Client: The target is the RusA family crossover junction endodeoxyribonuclease from Staphylococcus aureus.

Target sequence: VQTYMPTSYTKHKAYIQGQMPKLNLERALKIELDFYFPLLKSWSKKKKIEMVGQYKVTKPDIDNLIKTVLDTCNGHVWKDDNQITEITSSKRYGIEPKIIIRIEEI

Starting minibinder: QKLNLLPLLKAGITVIFEKKVSKTIRAYLTVSRIGNLYQLIYRIVDVEKDEELFRVSNFYKEEELAEKHAIYMNMMRELNQ

Backbone model:
């Protein structure tokens, strides 16, 4: 199913673009990669509540996770990984397994 | 290198792309697997006003995913142009 892009989207796009610098393939990027893993089934309900948002200190290794995301994004999300000048990353527990890839042009 | 979200999505991992468009504006593209379909949700948010300025959500088949993801990423990339 294809979604029609109404006039309101065009107006919002123009408004947003008036407030921001243009995206440039040559610009430096700051990225943040936040990894969220499911709570353990063996944990009590109380323990699960306590662990949401806390750091995961077991496998997989965070360097492997970062490489996976960079390999996925290179040449598609950004032109080249060499544009990346700053990386921050975290590995935590969350209610839903997810990866958040935060991109800022600097 | 190739864009390959499928292994992550098939493992049940939701992938969220956030672009800081300005101090107050964020664009989000959320990609997740729901059953045998893939849901893409594209949002633009004013984080100062806590207001959603735009939202669209669609479900796609696996064979459509690469093309549709690229379309939304291009929309996100062009917000600054």

Consultant: Every structure and every effect on binding here is computed rather than measured.

Client: How does V15->L, in the binder's first strand, look for binding?

Consultant: Promising: predicted binding improves. V15 only grazes the target's I99 and I101, while the longer leucine packs against I99. That hydrophobic reach probably helps, although the pose shifts and the binder's L8 and M73 lose contacts. This becomes the working design.

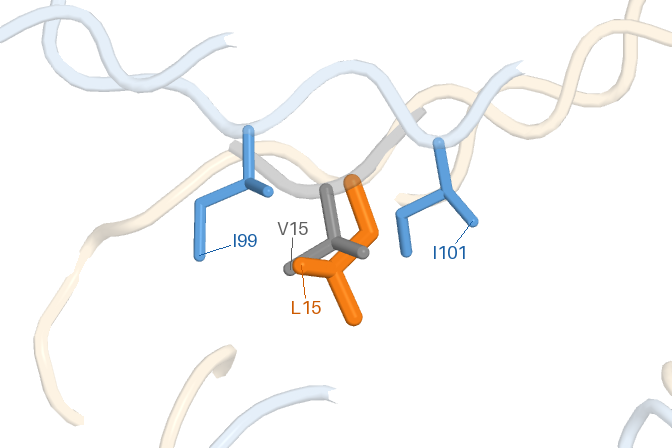
V15->L beside target I99 and I101, with the old side chain gray, the new one orange and target residues blue. The close-ups each come from a single predicted structure, whose polar contacts are dashed; the discussion ignores those that don't recur across predictions.

Client: Is the N4->D mutant a better binder than the working design?

Consultant: No, they're predicted to be on par. This loop position largely lets go of target T72, while the binder's L8 regains target I99, perhaps compensating. We keep N4.

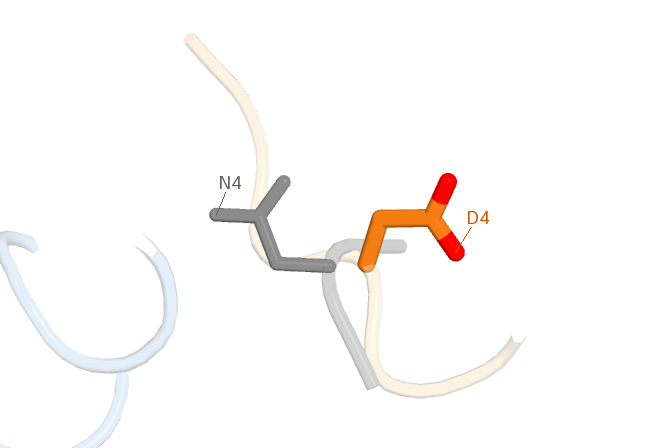
N4->D, with no target residue near enough to draw.

Client: Is I16->L an upgrade?

Consultant: No, a predicted downgrade. Both residues make backbone hydrogen bonds to target I99 and I101 and pack on I100, and leucine even adds K98. The contacts don't explain the loss, but beta-branched isoleucine may suit a strand better. I16 stays.

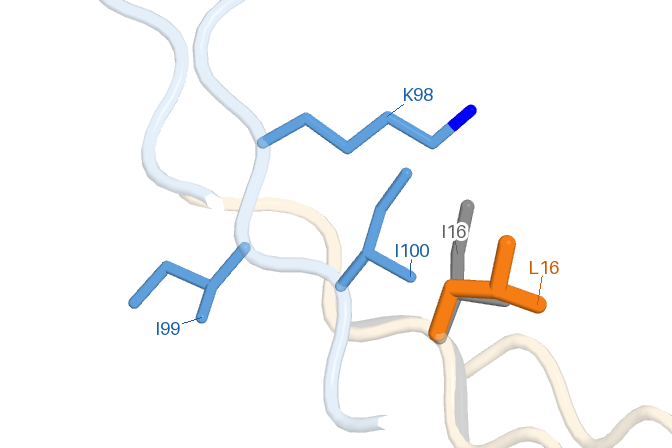
I16->L with target K98, I99 and I100.

Client: Does the K20->I mutant still hold onto the target as well as before?

Consultant: No, it's predicted to hold on less well. Isoleucine keeps the strand's backbone bond to target I103 and the packing on E104, and adds R102. However, it cannot complement the negative charge of E104, which may be why lysine is preferred.

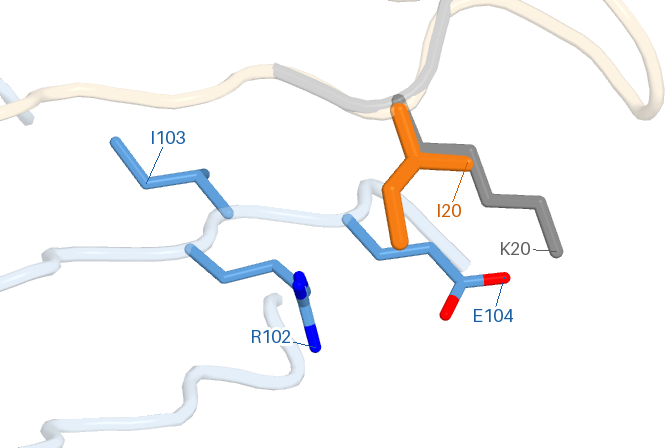
K20->I with target R102, I103 and E104.

Client: Describe the binding consequence of N36->D + H69->F.

Consultant: Improvement, as predicted. Loop position 36 has no lasting target contact either way. In the second helix, H69 only brushes target V77, whereas phenylalanine packs against it. In the shifted pose, the binder's M73 regains V77 and its R77 bonds to the backbone of target H76. Better hydrophobic cover is a plausible cause, but neither mutation is tested alone. Both join the working design.

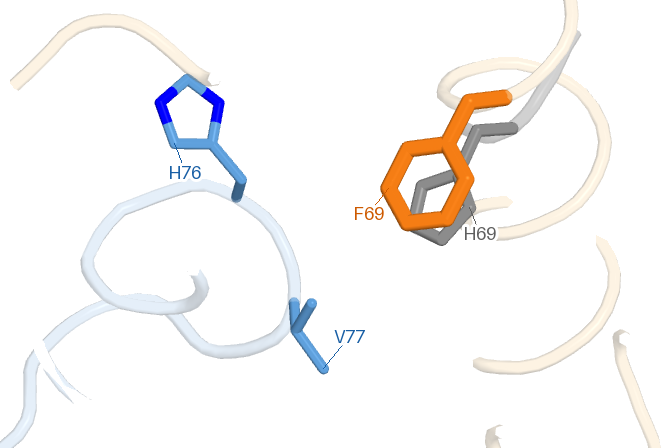
H69->F with target H76 and V77.

Client: Statement: I13->K + L15->F would impair recognition of the target. True?

Consultant: True, predicted recognition is severely impaired, and no reliable pose emerges. The binder's I13 packs on target P97, K98 and I99, and L15 on I99. A charge in that largely hydrophobic patch, an oversized ring, or both could be responsible. We keep neither.

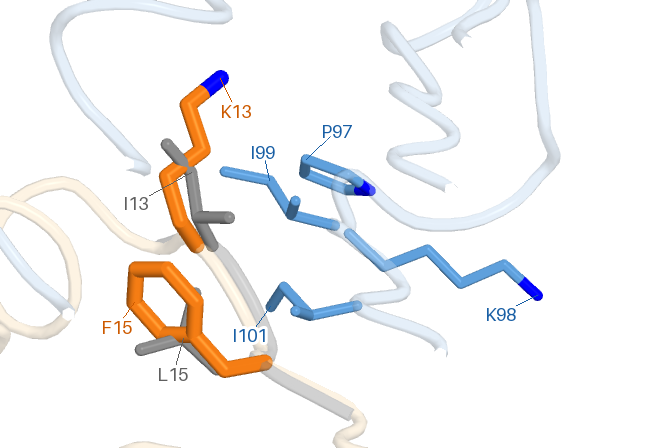
I13->K + L15->F laid onto the earlier pose, with target P97, K98, I99 and I101.

Client: How does K2->L look for binding?

Consultant: Poor; predicted binding deteriorates. The pose shifts, but either loop residue only skims target H76, so the contacts offer no explanation. K2 stays.

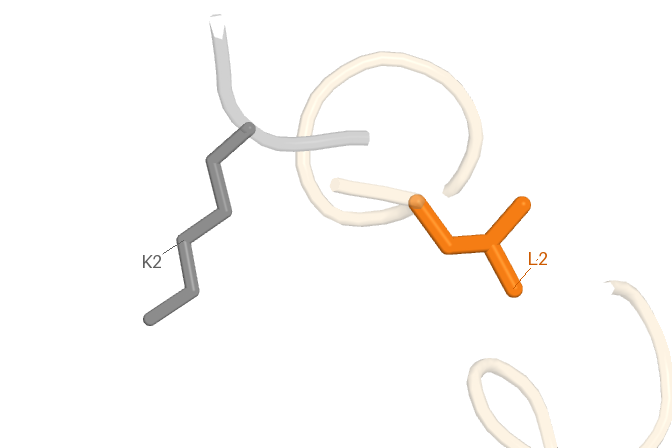
K2->L, with no target residue within drawing range.

Client: Is the K20->G mutant a better binder than the working design?

Consultant: No, it's predicted to be far poorer. The backbone bond to target I103 survives, but K20's packing on E104 disappears, as does the salt bridge it makes there in the working design. Glycine may also loosen the strand. New contacts from the binder's K19 and N80 to target E105 don't make up for it, so K20 stays.

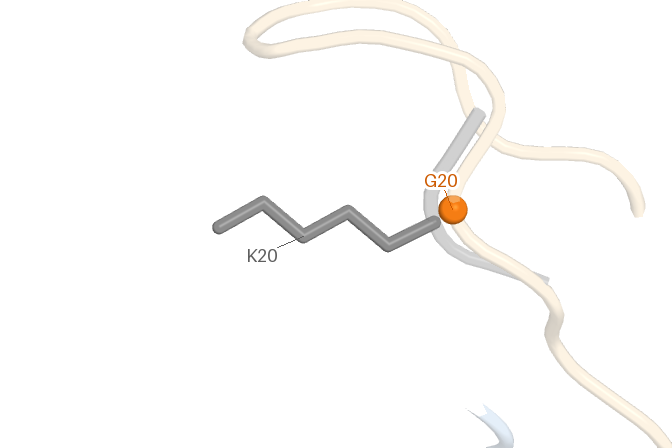
K20->G, with no target residue close enough to show.

Client: Is K19->A an upgrade?

Consultant: No, a downgrade in the predictions. This strand lysine lightly touches target I103 and E105, and alanine reaches only I103. Losing a positive charge near E105 may matter, though the pose also shifts and other contacts form. We keep K19.

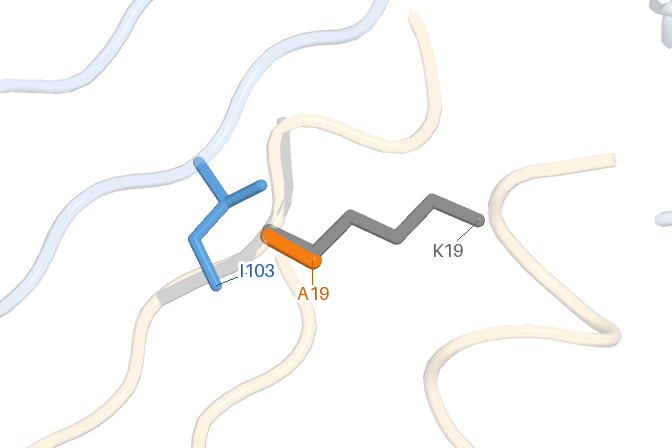
K19->A with target I103.

Client: Does the L3->R mutant still hold onto the target as well as before?

Consultant: Yes, just as well, by prediction. L3 has no persistent contact in the working design, while arginine forms a salt bridge with target D71 and a backbone bond to H76. Exposed salt bridges on a flexible loop often earn little, which may apply here. L3 stays.

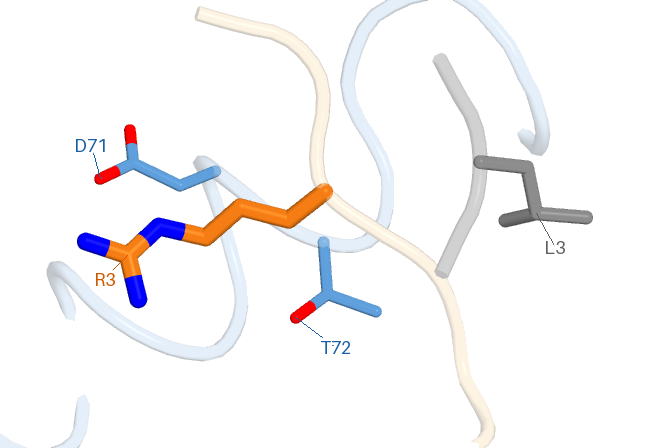
L3->R with target D71 and T72.

Client: What is the binding consequence of K19->R?

Consultant: None, computationally. Arginine turns a glancing contact with target E105 into a salt bridge. Taken with the alanine mutant, this suggests that a long, positive side chain is useful and either one will do. We stay with lysine.

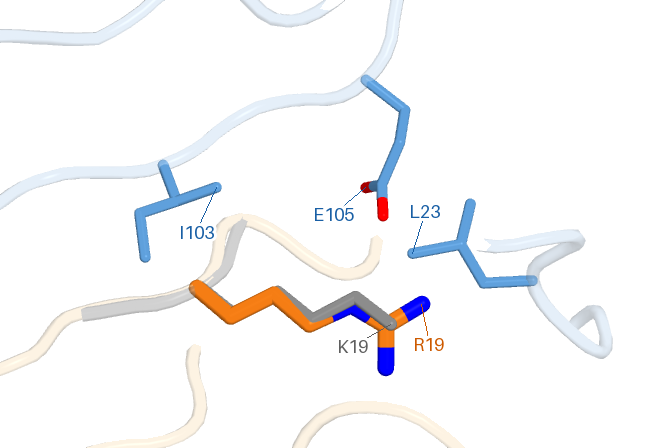
K19->R with target L23, I103 and E105.

Client: Statement: Q1->K would impair recognition of the target. True?

Consultant: Not true; predicted recognition stays steady. Both residues sit at the binder's tip and scarcely meet target H76, so the added charge seems to have little to act on. Q1 stays.

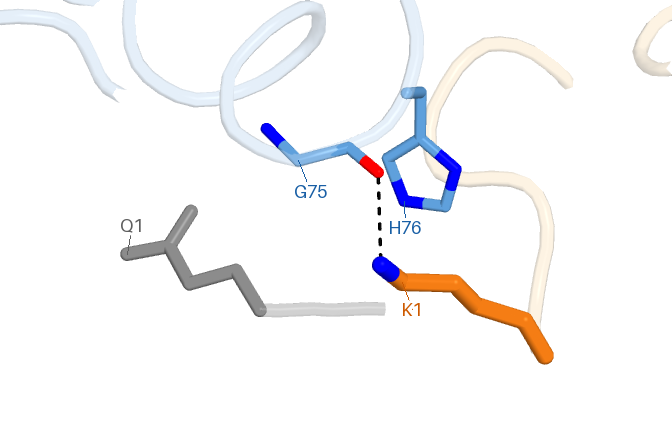
Q1->K with target G75 and H76.

Client: How does Q1->N + F17->Y look for binding?

Consultant: Very poor; predicted binding deteriorates sharply. Position 1 still only grazes target H76, and the ring at strand position 17 still packs on target V77 and I101, in a shifted pose. I suspect tyrosine's hydroxyl is unwelcome among those hydrophobic residues, but the pair doesn't isolate it. Both are dropped.

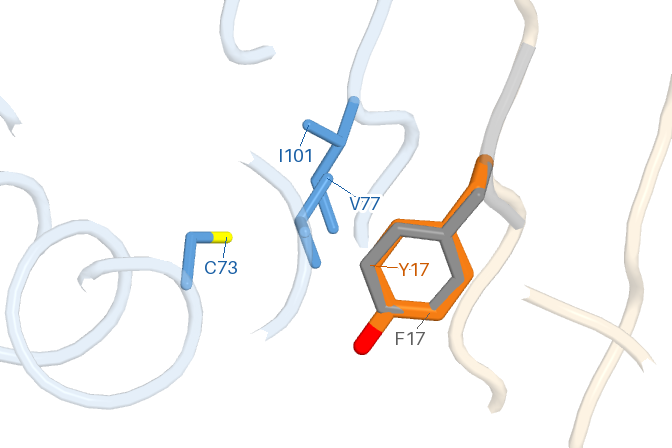
F17->Y with target C73, V77 and I101.

Client: Is the I13->M mutant a better binder than the working design?

Consultant: No, their predicted binding is on par. Methionine preserves the loop's packing on target P97, K98 and I99, so another hydrophobic side chain of similar size appears acceptable. I13 stays.

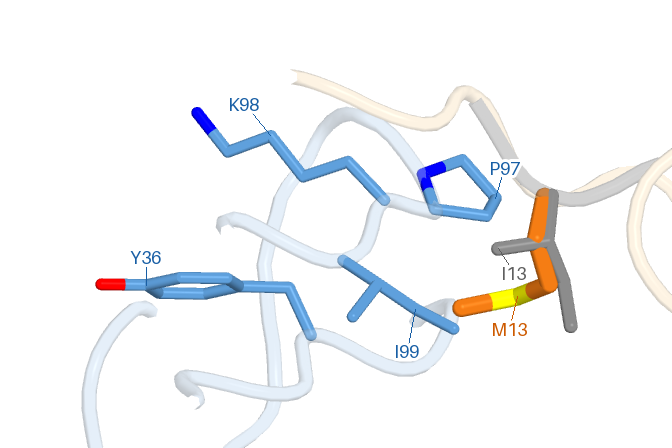
I13->M with target Y36, P97, K98 and I99.

Client: Is L3->N an upgrade?

Consultant: No, more of a predicted sidegrade. Neither residue keeps a steady hold on the target, which fits a tolerant loop position. We keep L3.

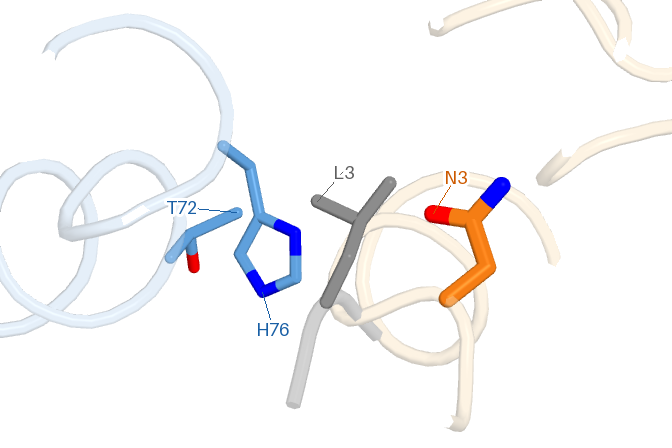
L3->N with target T72 and H76.

Client: Does the I13->R mutant still hold onto the target as well as before?

Consultant: No, its predicted hold is far weaker. Arginine bonds to the backbone of target Y36 and packs on F37 and I99, but gives up P97 and K98. Since methionine is tolerated, a positive charge in this hydrophobic patch beside K98 is the likely problem. I13 stays.

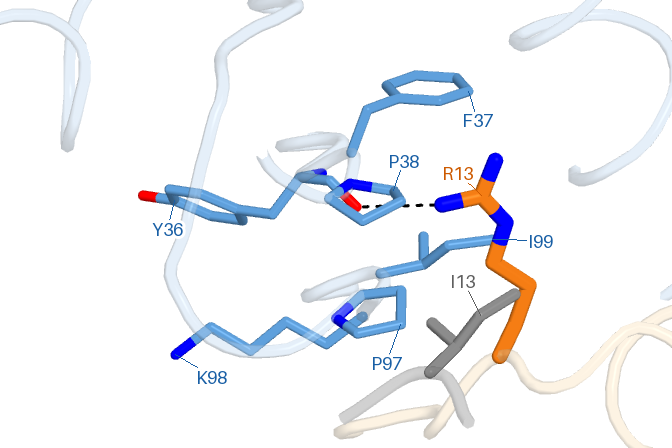
I13->R with target Y36, F37, P38, P97, K98 and I99.

Client: Give me a verdict on the binding consequence of M73->S.

Consultant: Improvement, in the predictions. On the second helix, methionine packs on target V77, while serine touches both H76 and V77. The pose shifts, bringing the binder's L3 onto target T72 and its L5 onto T68 and V69, though its R77 loses a bond to the target's V77 backbone. The smaller side chain may let the binder settle closer. S73 joins the working design.

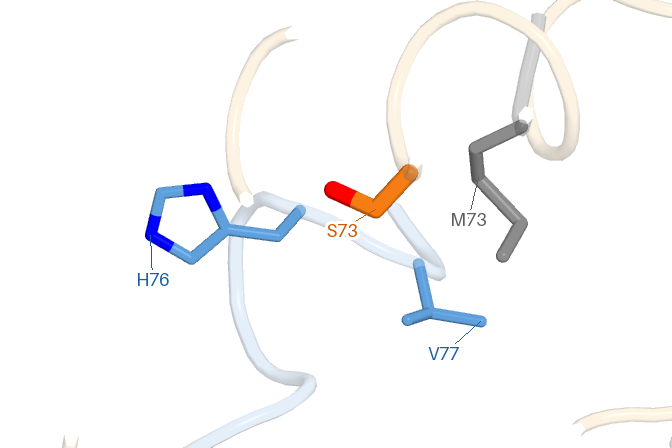
M73->S with target H76 and V77.

Client: Statement: I16->P would impair recognition of the target. True?

Consultant: True, predicted recognition is badly impaired, with no dependable pose. The binder's I16 packs on target K98 and I100 and pairs through its backbone with I99 and I101. Proline lacks the amide hydrogen for that pairing and probably distorts the strand. It is not kept.

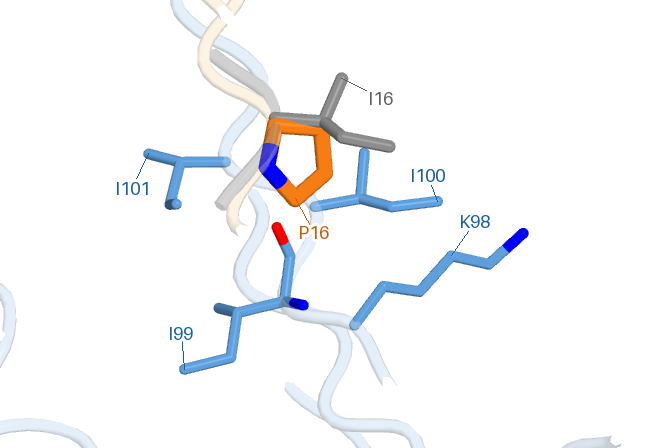
I16->P laid onto the earlier pose, with target K98, I99, I100 and I101.

Client: Which design is best overall?

Consultant: The one carrying V15->L + N36->D + H69->F + M73->S. It is predicted to bind far better than the start, with a confidently modelled interface.

Final sequence: QKLNLLPLLKAGITLIFEKKVSKTIRAYLTVSRIGDLYQLIYRIVDVEKDEELFRVSNFYKEEELAEKFAIYSNMMRELNQ

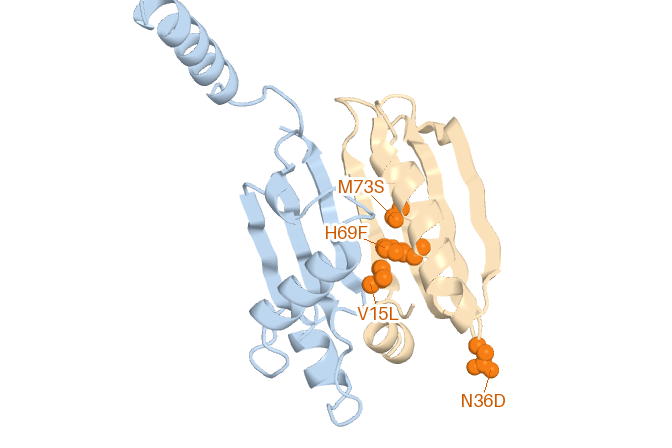
The final complex, with the target pale blue, the binder pale orange and side chains that differ from the start as orange spheres.

Client: What does this target want from a binder?

Consultant: The predictions favor a strand that pairs, through binder positions 14, 16, 18 and 20, with the target's backbone from P97 to I103. Hydrophobic side chains line it: isoleucine or methionine at 13, leucine at 15 against target I99, isoleucine at 16 against I100, and phenylalanine at 17 against V77 and I101. Complementary charges follow, with binder E18 meeting target R102, K20 meeting E104, and lysine or arginine at 19 near E105.

On the second helix, they favor a small serine at 73 beside target H76 and V77, and probably phenylalanine at 69 against T72 and V77. The binder's R77 bonds to the target's G75 and H76 backbone, while its L5 covers T68, V69 and T72. Binder positions 1, 3 and 4 tolerate the single mutations tried.

The predictions argue against arginine at 13, leucine or proline at 16, leucine at 2, and removing the positive charge at 19 or 20. Lysine at 13, phenylalanine at 15 and tyrosine at 17 are also suspect, though each appears only alongside another mutation.